# Reviewing a nanobody against an HMA domain-containing protein

The target is an HMA domain-containing protein from Hyphomicrobiales.

Target sequence: MSNLTDLSLVLKGFQMETVEMNVVGMDCASCVAKVDKGLRALPGVLDVNVSLNSTIAIVQIDPEIIGADILHETVVDLGYKVSN

Starting nanobody, numbered sequentially along the chain: QVQLVESGGGLVQAGGSLRLSCAASGNIGRIIRTGWYRQTPGSQRELVATIWYGRDGYAGNTNYVDSVKGRFTISGDNAKNTVYLQMSSLKPEDTAVYYCNLKDYDVARSSFYDYWGQGTQVTVSS

Backbone model:
Amino acid sequence: MSNLTDLSLVLKGFQMETVEMNVVGMDCASCVAKVDKGLRALPGVLDVNVSLNSTIAIVQIDPEIIGADILHETVVDLGYKVSN
Amino acid sequence: QVQLVESGGGLVQAGGSLRLSCAASGNIGRIIRTGWYRQTPGSQRELVATIWYGRDGYAGNTNYVDSVKGRFTISGDNAKNTVYLQMSSLKPEDTAVYYCNLKDYDVARSSFYDYWGQGTQVTVSS
Repeated sequence: MSNLTDLSLVLKGFQMETVEMNVVGMDCASCVAKVDKGLRALPGVLDVNVSLNSTIAIVQIDPEIIGADILHETVVDLGYKVSN
Repeated sequence: QVQLVESGGGLVQAGGSLRLSCAASGNIGRIIRTGWYRQTPGSQRELVATIWYGRDGYAGNTNYVDSVKGRFTISGDNAKNTVYLQMSSLKPEDTAVYYCNLKDYDVARSSFYDYWGQGTQVTVSS
């Protein structure tokens, strides 16, 4: 039988979480770049993918450093809205 | 650990100008955002203007609430840890207590902290 390593324990060891946000008000490439740059600047953000077509931002974070509430606040303070 | 002191508020006639200052002191880590918010009695604080800082520490994006665009300008002086709000073409609707805010990242604690000043009254008479 293989290794006793539980996949869920391995994933917790990476301290990775994915946050998805619908960012309302992005209608141009520069809007996407503004959101991408703003989110990437935050401590604890590992990666950012922002889509103009779907208006979705997908953010990988270290949940020990940063949570979804700060990501939401950042997007709002950049001049956009986040919807459910 | 961070103290914010606002100054520059007061009474001004409609159409006039004021410049608010906010000086930060104490153990400042990595500044994420600075800004100005305002509040009237019975309402929640409203964002007025913010500056967002990049990983390199220089000011990046600014943002304004629609009602002040073209009239107010936020700026910063990183050497003095000071943020300013230049207010022009003031209206009675701008009457409020103005609060300075600083969001800081404390590297030693791996934590974000929000700091607020005590506020400065701006009163715009018609």

All structures and outcomes here are computed, and none has been confirmed by experiment.

## Step 1: R33->N

When you put R33->N into the binder, predicted affinity for the target falls. The change swaps a long, positively charged CDR1 side chain for a short, neutral amide. Neither version settles into a reliable binding position, so contacts cannot explain the drop. The starting design remains the current lead.

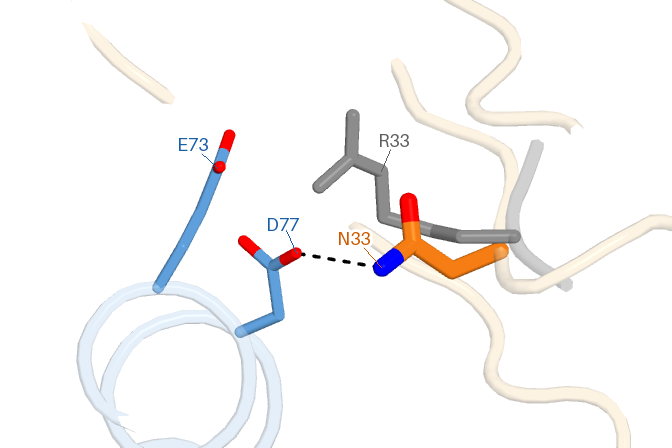
R33->N near target E73 and D77, with the old side chain in gray, the new one in orange and target residues in blue. These views use one predicted model apiece and draw its polar contacts as dashes; the discussion ignores those that don't recur across predictions.

## Step 2: S110->P

Bottom line on S110->P: predicted binding is essentially unaffected. Proline restricts the CDR3 backbone and removes a hydroxyl, but it finds no lasting contact with the target. The change is not kept.

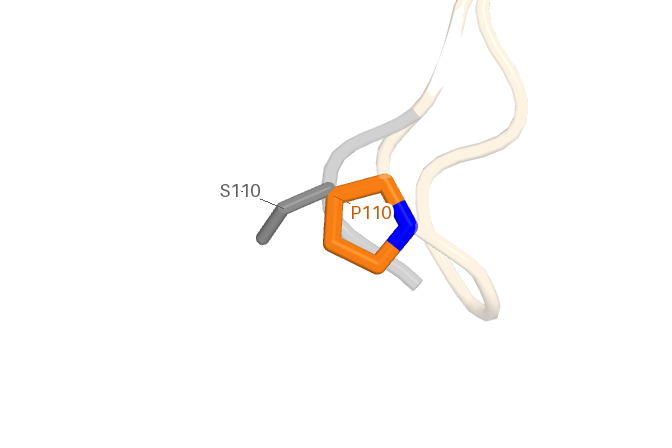
S110->P, with no target residue close enough to draw.

## Step 3: R33->S

R33->S leaves the binder's predicted hold on the target looser than the current lead's. Again, neither version has a dependable placement. Two small polar replacements have now done worse, suggesting that arginine's charge or reach matters here. R33 stays.

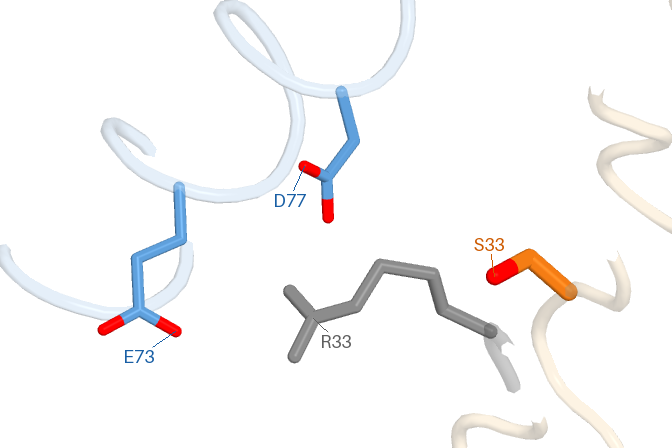
R33->S near target E73 and D77.

## Step 4: F112->Y

With F112->Y in the binder, predicted affinity rises, and the model now places the binder with confidence. In CDR3, Y112 lies against target P43, I65, I66 and I70 and hydrogen-bonds to the backbone of P43.

Tyrosine differs from phenylalanine only by a hydroxyl, and proline's backbone offers a carbonyl to accept its hydrogen bond. That bond plausibly fixes the ring in place on this hydrophobic patch. The variant becomes the current lead.

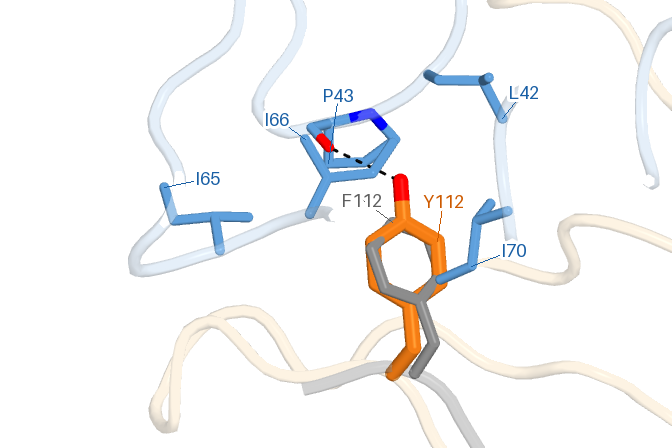
F112->Y among target L42, P43, I65, I66 and I70.

## Step 5: K103->E + Y112->M

Bottom line on K103->E + Y112->M: much poorer predicted binding. In the current lead, K103 in CDR3 forms a salt bridge with target E73, so glutamate would put like charges together. Methionine at 112 is hydrophobic but has neither ring nor hydroxyl. Either change could account for the binder losing its defined position, and neither is kept.

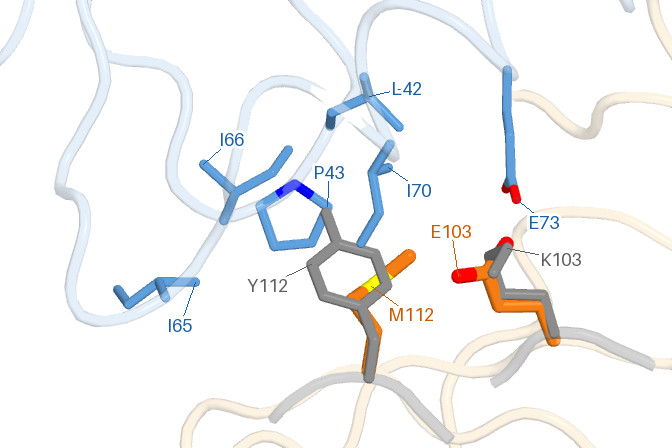
K103->E + Y112->M laid onto the earlier design's pose, near target P43, I65, I66, I70 and E73.

## Step 6: Y105->F + Y112->L

Y105->F + Y112->L leaves the modelled hold far looser, and the placement becomes uncertain. In the current lead, Y105 in CDR3 rests on target P43 and I65, and phenylalanine preserves its ring. Leucine at 112 gives up both the ring and the hydroxyl, making it the likelier cause, though the pair does not separate the two. Both are dropped.

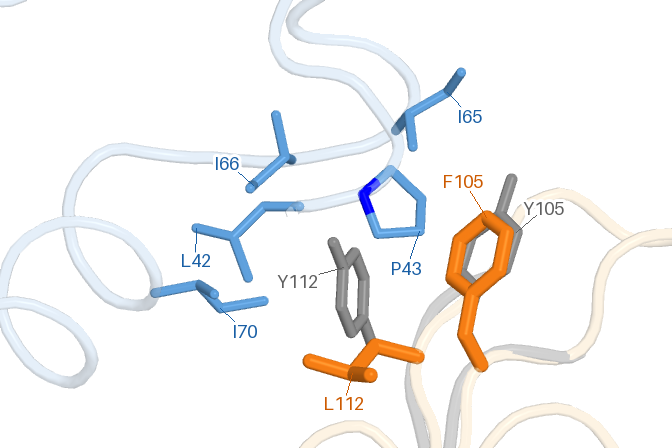
Y105->F + Y112->L laid onto the earlier design's pose, near target L42, P43, I65, I66 and I70.

## Step 7: R33->E

When you put R33->E into the binder, predicted affinity falls sharply. The current lead shows what R33 does: it forms salt bridges with both E73 and D77, one turn apart on a target helix. Glutamate would bring a third negative charge to that pair, and the model no longer finds a convincing fit. R33 stays.

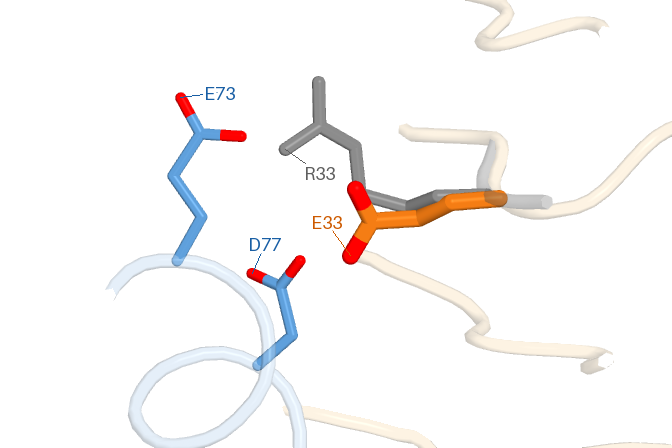
R33->E laid onto the earlier design's pose, beside target E73 and D77.

## Step 8: Y105->M

Bottom line on Y105->M: far poorer computed binding. Y105 lies against target P43 and I65, whereas the methionine variant has no well-defined position. A flat, rigid ring probably covers these residues better than a flexible chain does, so hydrophobicity alone seems insufficient. The change is discarded.

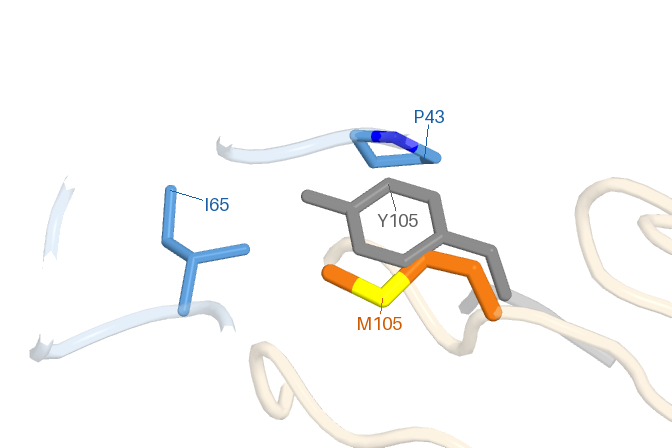
Y105->M beside target P43 and I65.

## Step 9: R33->Y

R33->Y leaves the predicted hold much looser than the current lead's. Tyrosine is large and can donate a hydrogen bond, but it cannot replace the salt bridges to target E73 and D77, and the binder's placement becomes unreliable. Small, large and acidic replacements have all done worse, which points to positive charge as what they lack. R33 stays.

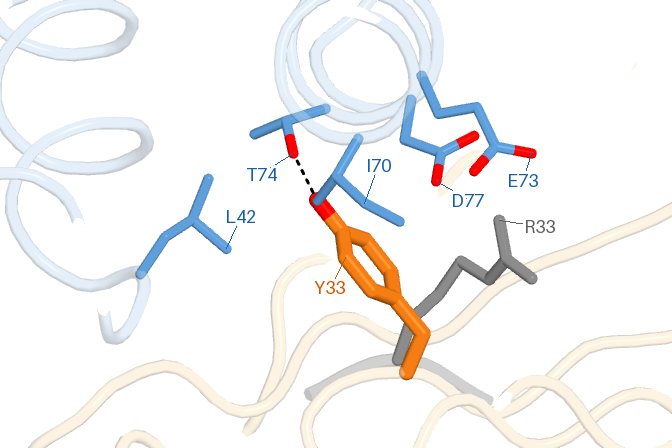
R33->Y near target L42, I70, E73, T74 and D77.

## Step 10: Y112->S

With Y112->S in the binder, expected affinity drops steeply, and no clear binding position remains. Serine keeps a hydroxyl but is probably too short to reach the backbone of target P43 or cover I65, I66 and I70. Read alongside the original phenylalanine, this suggests that the site wants ring and hydroxyl together. Y112 stays.

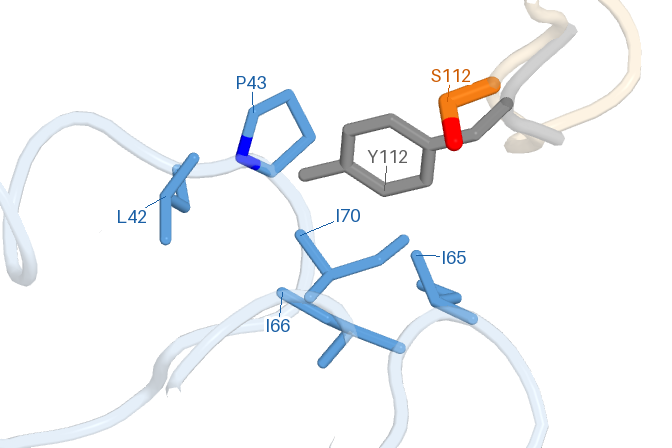
Y112->S laid onto the earlier design's pose, near target L42, P43, I65, I66 and I70.

## Step 11: G54->Y + Y105->F

Bottom line on G54->Y + Y105->F: greatly improved predicted binding. In CDR2, G54 only grazes target A41, while Y54 lies against target K37, whose long aliphatic stem can support a ring. F105 keeps the tyrosine's contacts with target P43 and I65, so that hydroxyl appears dispensable.

Contacts also appear elsewhere. Binder W52 meets target L78, and framework residue N61 hydrogen-bonds to target K34 and the backbone of D77. The CDR2 side may be seating more closely, but neither change can take sole credit. Both enter the current lead, and F105's presence here strengthens the suspicion that leucine at 112 caused the loss in step 6.

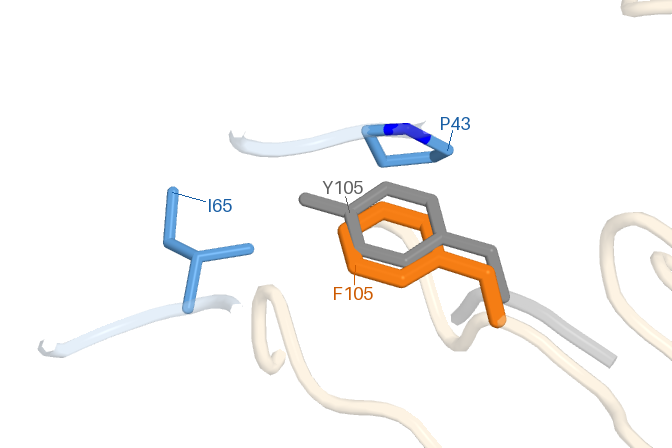
Y105->F beside target P43 and I65.

## Step 12: T34->S + V107->A

T34->S + V107->A leaves the modelled hold tighter. Both changes trim a beta-branched side chain, at 34 in CDR1 and 107 in CDR3, and neither position touches the target consistently before or after. The one gain is that binder R33 now nestles against target E73 as well as pairing with its charge. Smaller side chains may let the loops settle, but the contacts do not establish this or say which change matters. Both are carried forward.

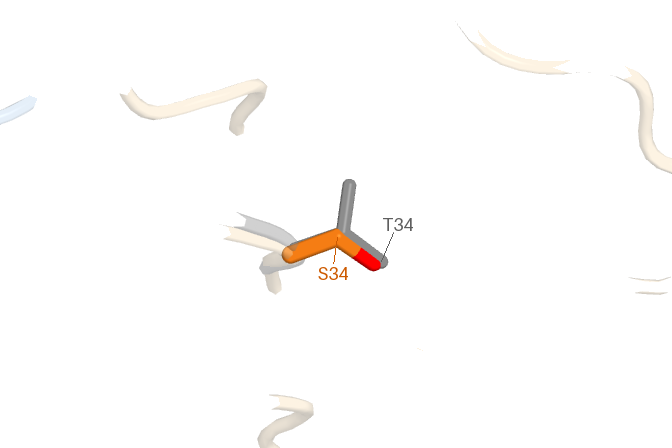
T34->S, with no target residue near enough to show.

## Step 13: S110->R

When you put S110->R into the binder, predicted affinity stays about the same. S110 touches target I65, and arginine keeps that contact while adding a salt bridge to target D62. The cost of ordering and desolvating a long, charged side chain may cancel the gain. With proline also neutral earlier, this CDR3 position looks tolerant. The current lead keeps S110.

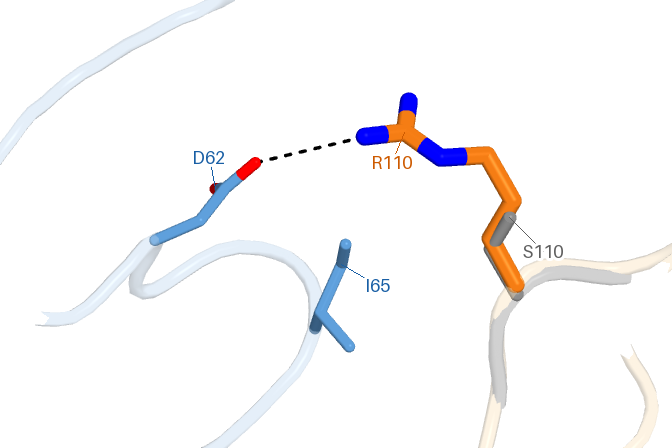
S110->R beside target D62 and I65.

## Step 14: R33->H + Y54->D

Bottom line on R33->H + Y54->D: much weaker predicted binding, with no trustworthy placement. Histidine is shorter than arginine and mostly neutral, making it a poor partner for target E73 and D77. Aspartate could in principle pair with target K37, but it removes the ring that rests there. Earlier results at 33 make histidine a sufficient suspect, so the effect of D54 is unresolved. Neither is kept.

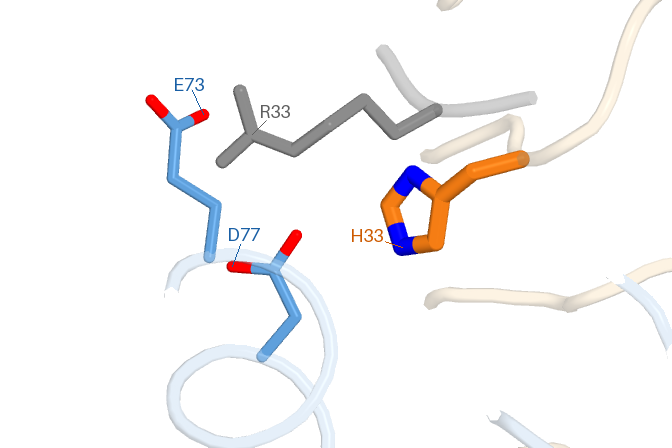
R33->H beside target E73 and D77.

## Step 15: R33->E + Y112->Q

R33->E + Y112->Q leaves the computed hold far looser, and the binder has no settled position. Glutamate reverses the charge facing target E73 and D77, which was already very costly on its own. Glutamine can form hydrogen bonds but offers little hydrophobic surface to target P43, I65, I66 and I70. Its share of the loss is unknown, and both changes are dropped.

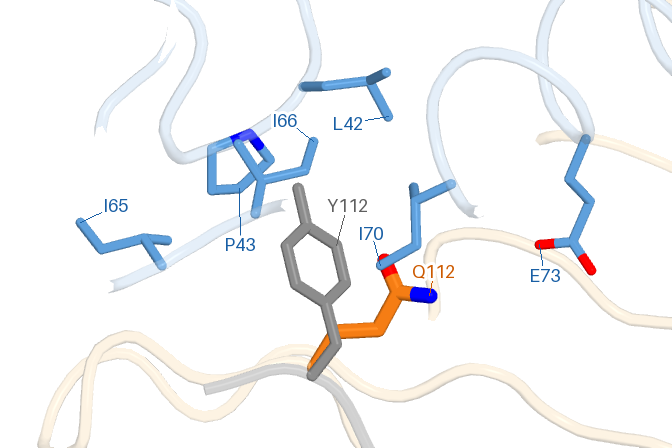
Y112->Q laid onto the earlier design's pose, near target P43, I65, I66, I70 and E73.

## Step 16: K103->R + Y112->D

With K103->R + Y112->D in the binder, predicted affinity falls heavily, and the fit becomes uncertain. Arginine retains the positive charge that K103 presents to target E73. Aspartate replaces the ring at 112 with a short, charged group on a hydrophobic patch. That is the more plausible cause, so this step says little about arginine at 103. The current lead is unchanged.

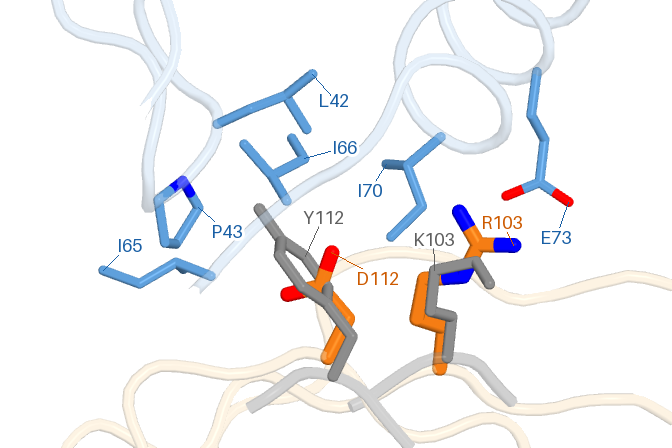
K103->R + Y112->D laid onto the earlier design's pose, near target P43, I65, I66, I70 and E73.

## Step 17: T50->G + Y112->N

Bottom line on T50->G + Y112->N: far poorer modelled binding. T50 in CDR2 hydrogen-bonds to target D77, and glycine has no side chain to offer it. Asparagine at 112 is probably too small and polar to cover target P43 and the nearby isoleucines. The binder loses its clear placement, with the blame impossible to divide, and neither change is kept.

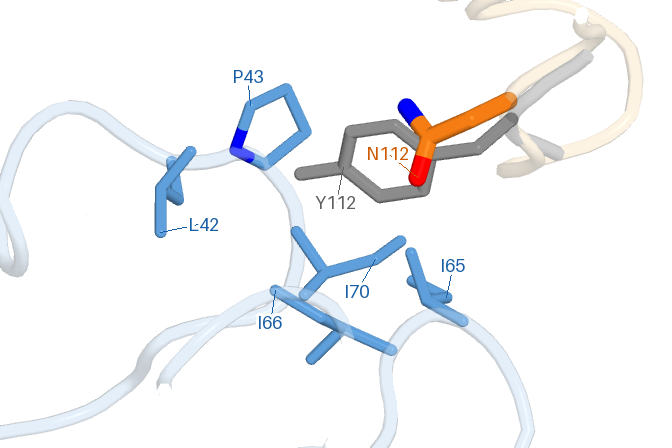
T50->G + Y112->N, of which Y112->N is shown laid onto the earlier design's pose near target P43, I65, I66 and I70.

## The final design

The best design is the one from step 12, carrying T34->S + G54->Y + Y105->F + V107->A + F112->Y. It is predicted to bind far better than the start, with a confidently modelled interface.

Final sequence: QVQLVESGGGLVQAGGSLRLSCAASGNIGRIIRSGWYRQTPGSQRELVATIWYYRDGYAGNTNYVDSVKGRFTISGDNAKNTVYLQMSSLKPEDTAVYYCNLKDFDAARSSYYDYWGQGTQVTVSS

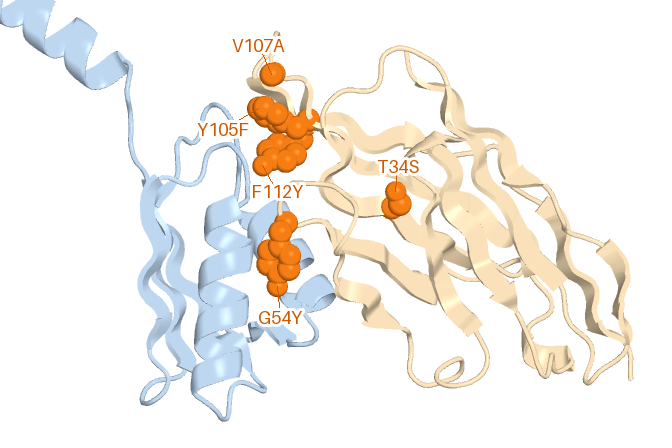
The whole final complex, with the target in pale blue, the binder in pale orange and side chains that differ from the start as orange spheres.

## What this target wants

The predictions favor aromatic rings on the hydrophobic patch formed by target P43, I65, I66 and I70. Binder position 112 does best with tyrosine, which supplies both a ring and a hydrogen bond to the P43 backbone. Position 105 accepts phenylalanine or tyrosine. Binder I32 and R30 also touch P43, and R30 hydrogen-bonds to the backbone of target A41.

Opposite target E73 and D77, the predictions favor positive charge. Binder R33 bridges both, and every replacement tried does worse. Binder K103 pairs with E73 and T50 hydrogen-bonds to D77, though neither is tested alone.

Along the target helices, the favored design lays W52 across target G38, L42, T74, D77 and L78, with a hydrogen bond to T74, and rests Y54 on K37. Framework N61 and N63 add hydrogen bonds to target K34 and the backbones of D77 and V76. These roles are read from the modelled structure, with no single change isolating them.

The predictions argue against neutral or acidic residues at binder position 33 and against removing the rings at 105 or 112. Smaller side chains at 34 and 107 are favored as a pair, while position 110 has room to vary, and an extra salt bridge there brings no predicted gain.